Mutating a minibinder against a bacterial phosphodiesterase

The target is bacterial putative glycerophosphoryl diester phosphodiesterase 1.

Target sequence: MRMTLRPWIACLLLAWSVVPQSNRASAEDKSPAKPSGPIILAHRGGAYEFEENTLEGFRACYERGIRGFETDVRMTKDGVLVILHDDSLDRTHNATGAVEQKTAAELKEVTTKKGQKLLFFDEFLGYFADKPGVYIELEMKTRTKTLYPDDRIDDYCRKLHSAAEARKAAGSTYVYSSFDERPLKAMHALDAKAPLSLIASKPCSADFIERAKAVGADRIACQLNGTSRAAVLEARKNGLLVNGWPGRSVQDYYLALGLGIEVHCTDIPTVIQAAKEKLPE

Starting binder sequence: MLPYEDITKEELDELVEKGEAKVVASDYKSSGEKNEIFKVIGTDEFYALSASTDEVYDLSPYSKMLKEL

A model of the two together, with the target as the first chain:
Amino acid sequence: MRMTLRPWIACLLLAWSVVPQSNRASAEDKSPAKPSGPIILAHRGGAYEFEENTLEGFRACYERGIRGFETDVRMTKDGVLVILHDDSLDRTHNATGAVEQKTAAELKEVTTKKGQKLLFFDEFLGYFADKPGVYIELEMKTRTKTLYPDDRIDDYCRKLHSAAEARKAAGSTYVYSSFDERPLKAMHALDAKAPLSLIASKPCSADFIERAKAVGADRIACQLNGTSRAAVLEARKNGLLVNGWPGRSVQDYYLALGLGIEVHCTDIPTVIQAAKEKLPE
Amino acid sequence: MLPYEDITKEELDELVEKGEAKVVASDYKSSGEKNEIFKVIGTDEFYALSASTDEVYDLSPYSKMLKEL
């Protein structure tokens, strides 16, 4: 029962009362961001539960109640969008090399190590086109400048934006995310209303918040480790939604609950969904 | 929804030393850092200790989800 602890904490707070009251945050400043907890975002379709970035993984997550998904978008030599995380096919597929140096036709028979077809972006969009109310983060995998020189960024963004927006189901949210500021700026120029997320391999901080605002993002994706409640509240005050990653344990999700973040990118989404289903609405 | 009512690391440590709180764990996989979840014995109060910040966050607004721990 919370009552037995609160009187003890209140006595400690009263001992602190000789300190100026301005040091205490208001109750609104410490409220959870979402009553149901963060959106569970299936990292590459639940990479610890299913083969990453496969249609079967996205389907399996959806059938288990997942409504938040993250994936990685690359473009072939001839301008066709495909789902792939790495700069090359080598780790996850039965082929080698970069999709950016191959045509869509050359990739048609490529499979994952477990025999799933290489997922084209049109097939990903087709699966979700009749599923209202999904939250999807599309990571623009453009960081490697030899694969994505500056003059390729605008074409990439136009193709991605056009495809995603044409197929987006009612009530769904498609977020364009990246470590690379170039496609974020290009997407913002193309569509000032596009939800955008800046990703960095660091905790939430004032500098990260300012960088996100500078590229027109309304979201940041930061490392869960090293991110404090105070930093999350500062992002919220600046109109930014926070995604905390990685998620690899139930304890990571429970920490995300305590931090008050809006989105939690996790490799174990269906395990987390089972726990979330017991949270009151 | 109730607001968070956090405690300090020192306050949590005192509860643990007195035997009034204990680590409770349910885990699919370790995250590489050991974030600990504590329950105050005989109550529905839970806290997360962040290994990376040493800060303690109140989880009691979500206690129904945590009862299976």

Every structure described here, and every gain, loss or tie in binding, is a computational estimate rather than a measurement.

Round 1. Following Y28F, E55N and Y62W, the target is predicted to be bound worse than by the starting design. The binder's loop residue Tyr62 lies against target Pro32, Gly37 and Leu257 and hydrogen-bonds to the Lys34 backbone, while the other two positions make little contact. Tryptophan may fit there poorly, but the variant has no reliable pose and no mutation is isolated.

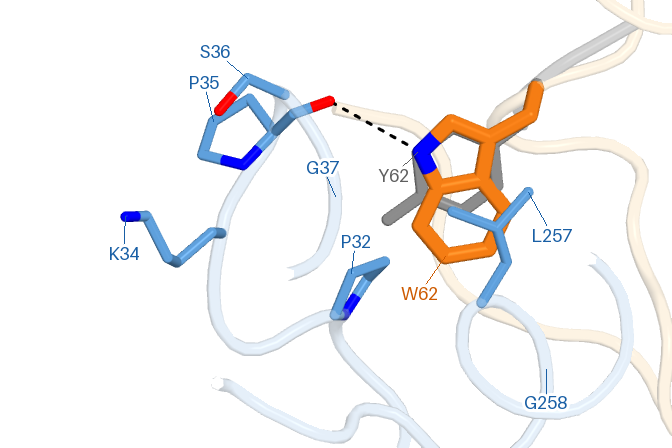
Y62W near target Pro32, Lys34 and Leu257, with the old side chain gray, the new one orange and target residues blue. Dashes in these pictures mark polar contacts in a single prediction; some don't hold up in repeat predictions, and the text doesn't count them.

Round 2. The mutation is D27K, and the binder's predicted hold is looser. Asp27, on the binder's first strand, rests against target Gln251. The lysine variant cannot be placed with confidence, so a preference for a short or acidic side chain is only an inference.

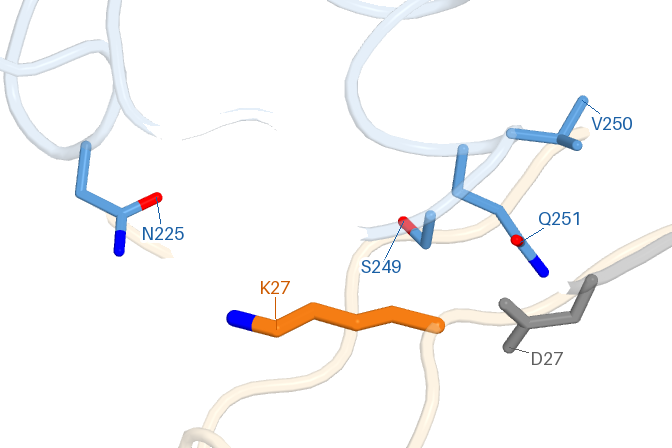
D27K laid onto the earlier pose, near target Ser249 and Gln251.

Round 3. With P61E, predicted binding suffers. Binder Pro61 sits in a loop and only grazes target Pro32, and the variant's pose is uncertain, so contacts explain little. Proline restricts the backbone and may help position neighboring Tyr62 in this design.

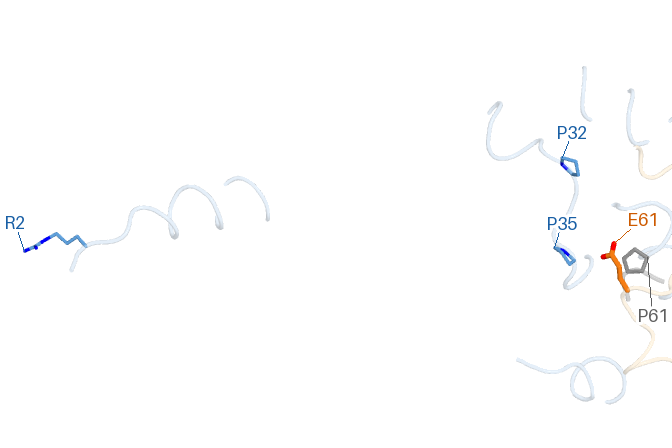
P61E near target Pro32 and Pro35.

Round 4. As for E11L, D27L and S60W, the binder is predicted to end up binding far worse. Of the three binder residues, only Asp27 steadily touches the target, at Gln251. Its loss may matter, as may extra hydrophobic bulk outside the interface, but no dependable structure shows which.

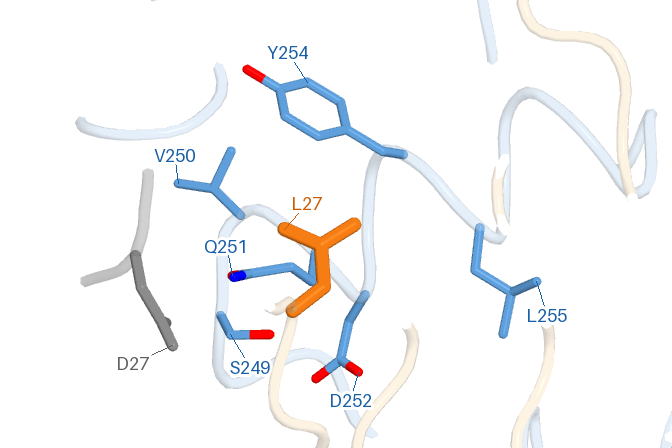
D27L laid onto the earlier pose, near target Ser249, Gln251 and Asp252.

Round 5. The computed verdict on N35S, Y62W and E68Q is worsened binding. Binder Asn35 skims target Gln251, Asp252 and Leu255, and binder Glu68 skims target Lys278. The new contacts are unresolved. Y62W again replaces a well-engaged tyrosine, which makes it a suspect, though it is not tested alone.

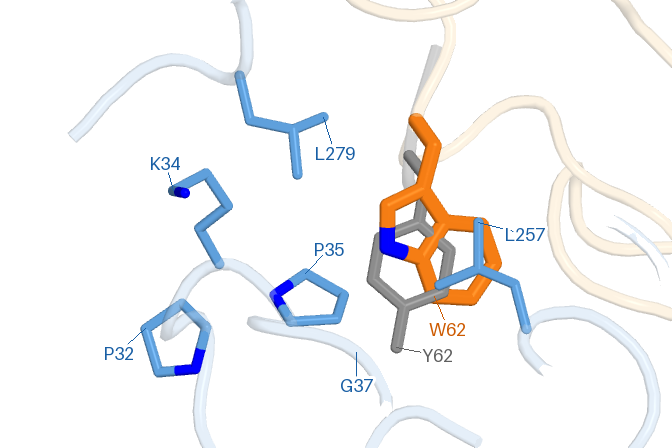
Y62W near target Pro32, Lys34 and Leu257.

Round 6. Following E5D, S26G and S50R, the target is expected to be bound far worse than by the running best. Shortening binder Glu5 could weaken its salt bridge to target Arg6, glycine could destabilize the first strand, and arginine could crowd target Leu255, which binder Ser50 just reaches. Without a trustworthy pose, all three remain conjectures.

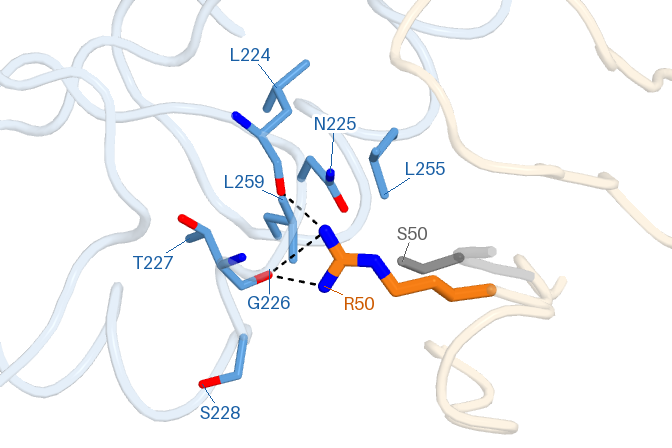
S50R near target Asn225, Gly226 and Leu255.

Round 7. The mutations are S30D, Y57D and L66T, and the modelled hold is far looser. Binder Tyr57, on the fourth strand, covers target Arg229, Leu255, Gly258 and Leu259, and Leu66, on the second helix, meets target Tyr254. Binder Ser30 has no steady contact. No clear pose emerges, but smaller polar side chains probably serve this largely hydrophobic surface badly.

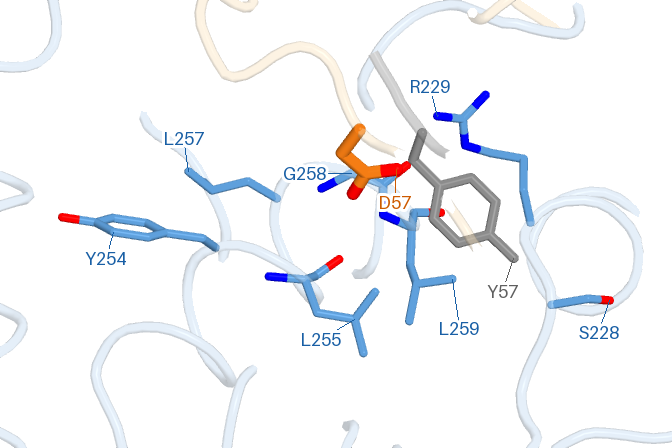
Y57D laid onto the earlier pose, near target Arg229, Leu255 and Leu259.

Round 8. With K64E, computed binding suffers. Lys64, on the binder's second helix, only brushes target Pro280, and the variant's placement is doubtful. The contacts do not explain the loss, and the starting design remains the running best.

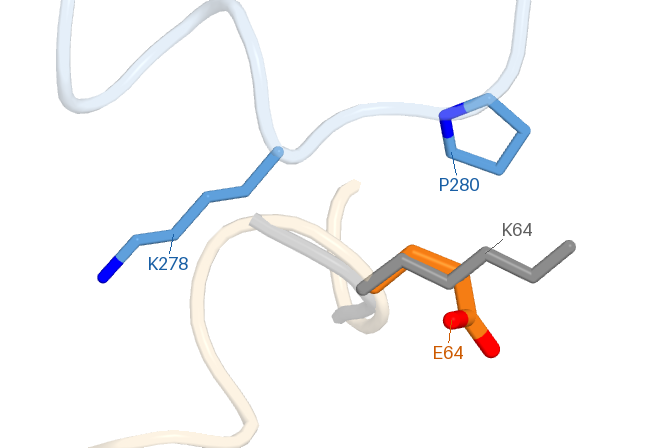
K64E near target Lys278 and Pro280.

Round 9. As for A48L, the binder ends up with better predicted binding, and this becomes the running best. Ala48, on the binder's third strand, has no steady contact, whereas leucine reaches target Tyr254 and Leu255, plausibly filling a hydrophobic gap. The pose also shifts: binder Lys29 gains a salt bridge to target Asp252, and binder Glu55 a hydrogen bond to the target's Arg229 backbone. Binder Tyr4, Tyr62 and Met65 give up some packing.

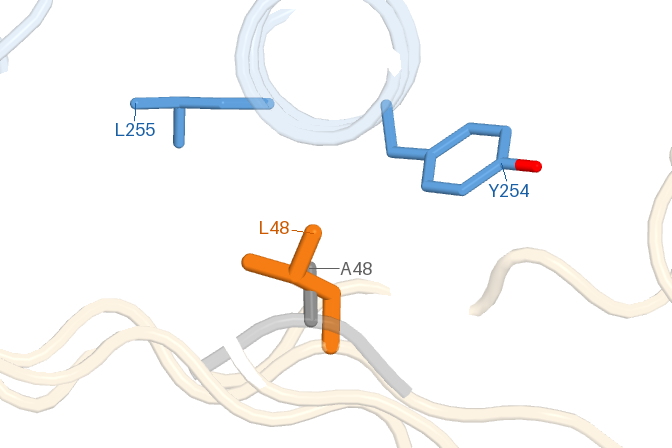
A48L near target Tyr254 and Leu255.

Round 10. The predicted verdict on D27K, K29L and K64E is greatly worsened binding. In the running best, binder Asp27 hydrogen-bonds to target Ser249, and binder Lys29 pairs with target Asp252, a salt bridge that leucine cannot make. The variant has no settled pose, and D27K and K64E each hurt the starting design, so the share due to K29L is unknown.

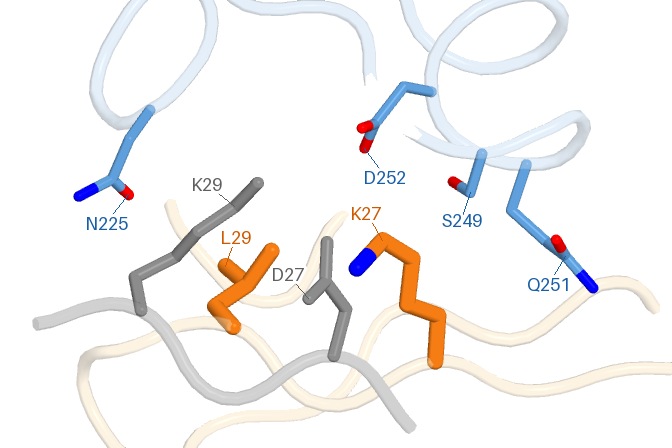
D27K and K29L near target Ser249, Gln251 and Asp252.

Round 11. Following L48E, the target is predicted to be bound far worse than by the running best. Binder Leu48 nestles against target Tyr254 and Leu255. The glutamate variant cannot be reliably positioned, but the likely cost is lost hydrophobic packing together with a charge partly stripped of water.

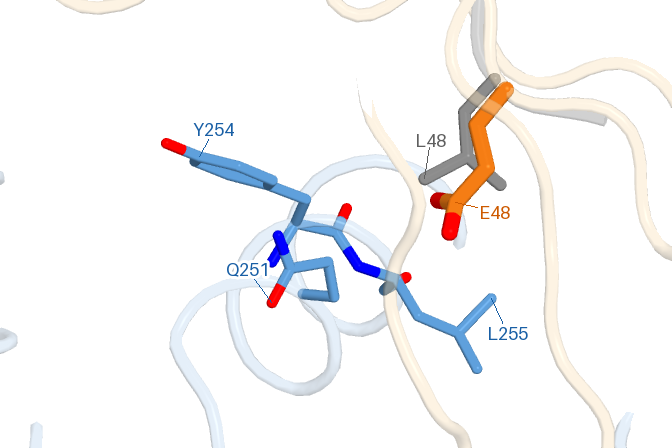
L48E laid onto the earlier pose, near target Tyr254 and Leu255.

Round 12. The mutation is Y62H, and the expected hold is looser. Binder Tyr62 by now touches target Pro35, Leu257 and Leu279, while histidine keeps only Leu257. The smaller, more polar ring seems to cover this patch less well. The pose moves and binder Glu5 regains its salt bridge to target Arg6, apparently without making up the difference.

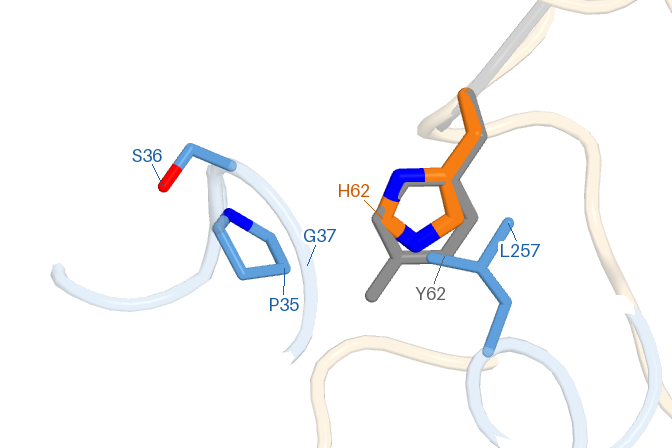
Y62H near target Pro35 and Leu257, with the old binder laid onto the new pose.

Round 13. With L2E, E55K and L66K, predicted binding suffers heavily. Binder Leu2 has no steady contact, but Glu55 lies against target Ser228 and hydrogen-bonds to the Arg229 backbone, and binder Leu66 meets target Tyr254. Lysine cannot accept a hydrogen bond as glutamate does, and is much less hydrophobic than leucine. Either difference could matter, though the new arrangement is uncertain.

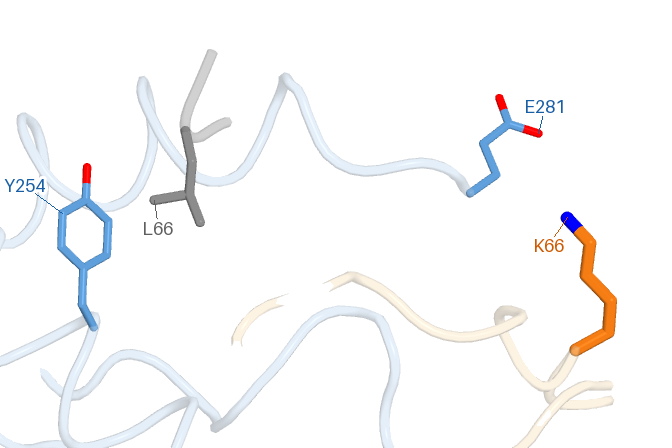
L66K laid onto the earlier pose, near target Tyr254 and Glu281.

Round 14. As for S26N, the binder is predicted to bind about as well as before, and the mutation is not kept. Both side chains at this first-strand position only graze target Gln251, which may be why the swap matters little. The pose shifts, and binder Ser52 loses its packing against target Asn225.

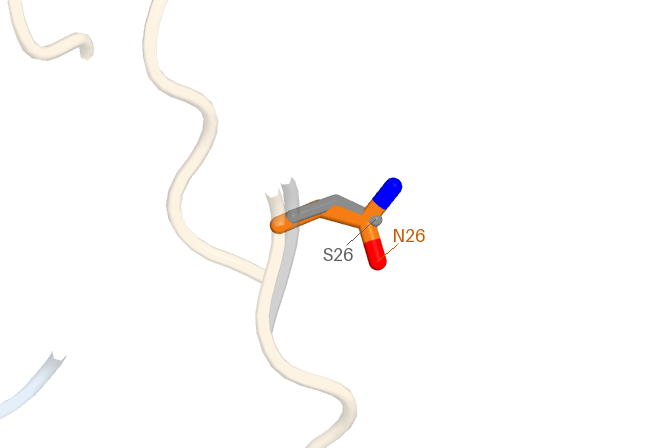
S26N, with the old binder laid onto the new pose and no target residue close enough to draw.

Round 15. The computed verdict on A25S, N35I and P61E is greatly improved binding, and all three enter the running best. Binder Ser25 hydrogen-bonds to target Gln251, which alanine hardly reaches. On the second strand, Ile35 packs against target Gln251 and Leu255, replacing asparagine's glancing contacts with Asn225 and Leu255. Binder Glu61 has no steady contact, and P61E alone is unfavorable in round 3. The other two mutations are therefore likelier sources of the gain, though neither is isolated.

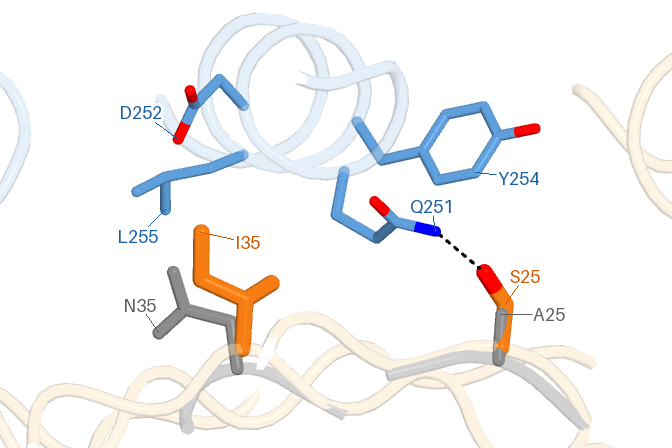
N35I and A25S near target Gln251 and Leu255, with the old binder laid onto the new pose.

Round 16. Following S26V, D27K and K39R, the target is expected to be bound far worse than by the running best. In a shifted pose, binder Lys27 touches target Ser249 and Gln251 but lacks aspartate's hydrogen bond to Ser249. Binder positions 26 and 39 make little or no contact before or after. The lost bond may outweigh any relief of repulsion from target Asp252, although the other mutations could contribute.

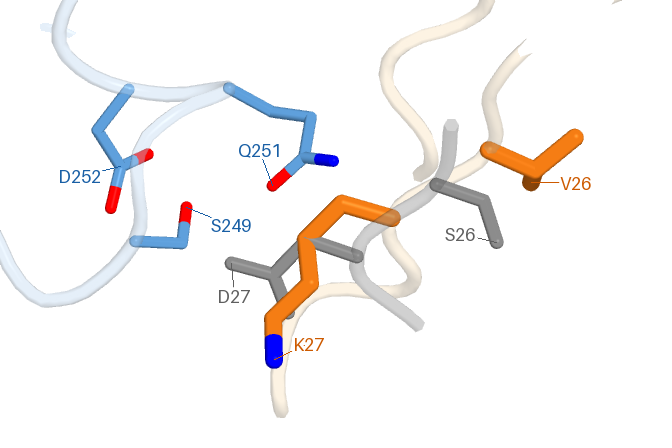
D27K and S26V near target Ser249, Gln251 and Asp252.

The best design overall comes from round 15. It carries A25S, N35I, A48L and P61E, has a confidently modelled interface, and is predicted to bind far better than the start.

Final binder sequence: MLPYEDITKEELDELVEKGEAKVVSSDYKSSGEKIEIFKVIGTDEFYLLSASTDEVYDLSEYSKMLKEL

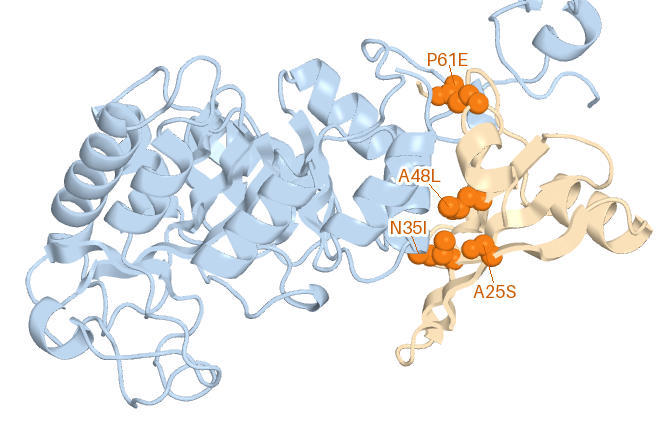
The final complex, with the target pale blue, the binder pale orange and side chains that differ from the start as orange spheres.

The predictions favor hydrophobic cover for the target's helical surface around Tyr254, Leu255, Leu257 and Leu259. The clearest case is binder position 48, where leucine beats alanine and far outdoes glutamate. Binder Ile35, Ile37, Tyr57, Leu59, Met65 and Leu66 extend that cover, though their individual contributions are untested. At position 62, tyrosine is favored over histidine.

Around this patch, the predictions favor matched polar groups: binder Ser25 with target Gln251, Asp27 with target Ser249, Lys29 with target Asp252, and Glu55 with the target's Arg229 backbone. Binder Asp6 and Glu68 add salt bridges to target Arg229 and Lys278, respectively.

The predictions argue against glutamate at binder position 48 and, less certainly, against charges at 57 and 66 or tryptophan at 62. They also disfavor K64E, for no evident structural reason. Finally, they favor keeping binder Asp27 despite the like charge of target Asp252 nearby, since every variant with lysine or leucine there fares worse.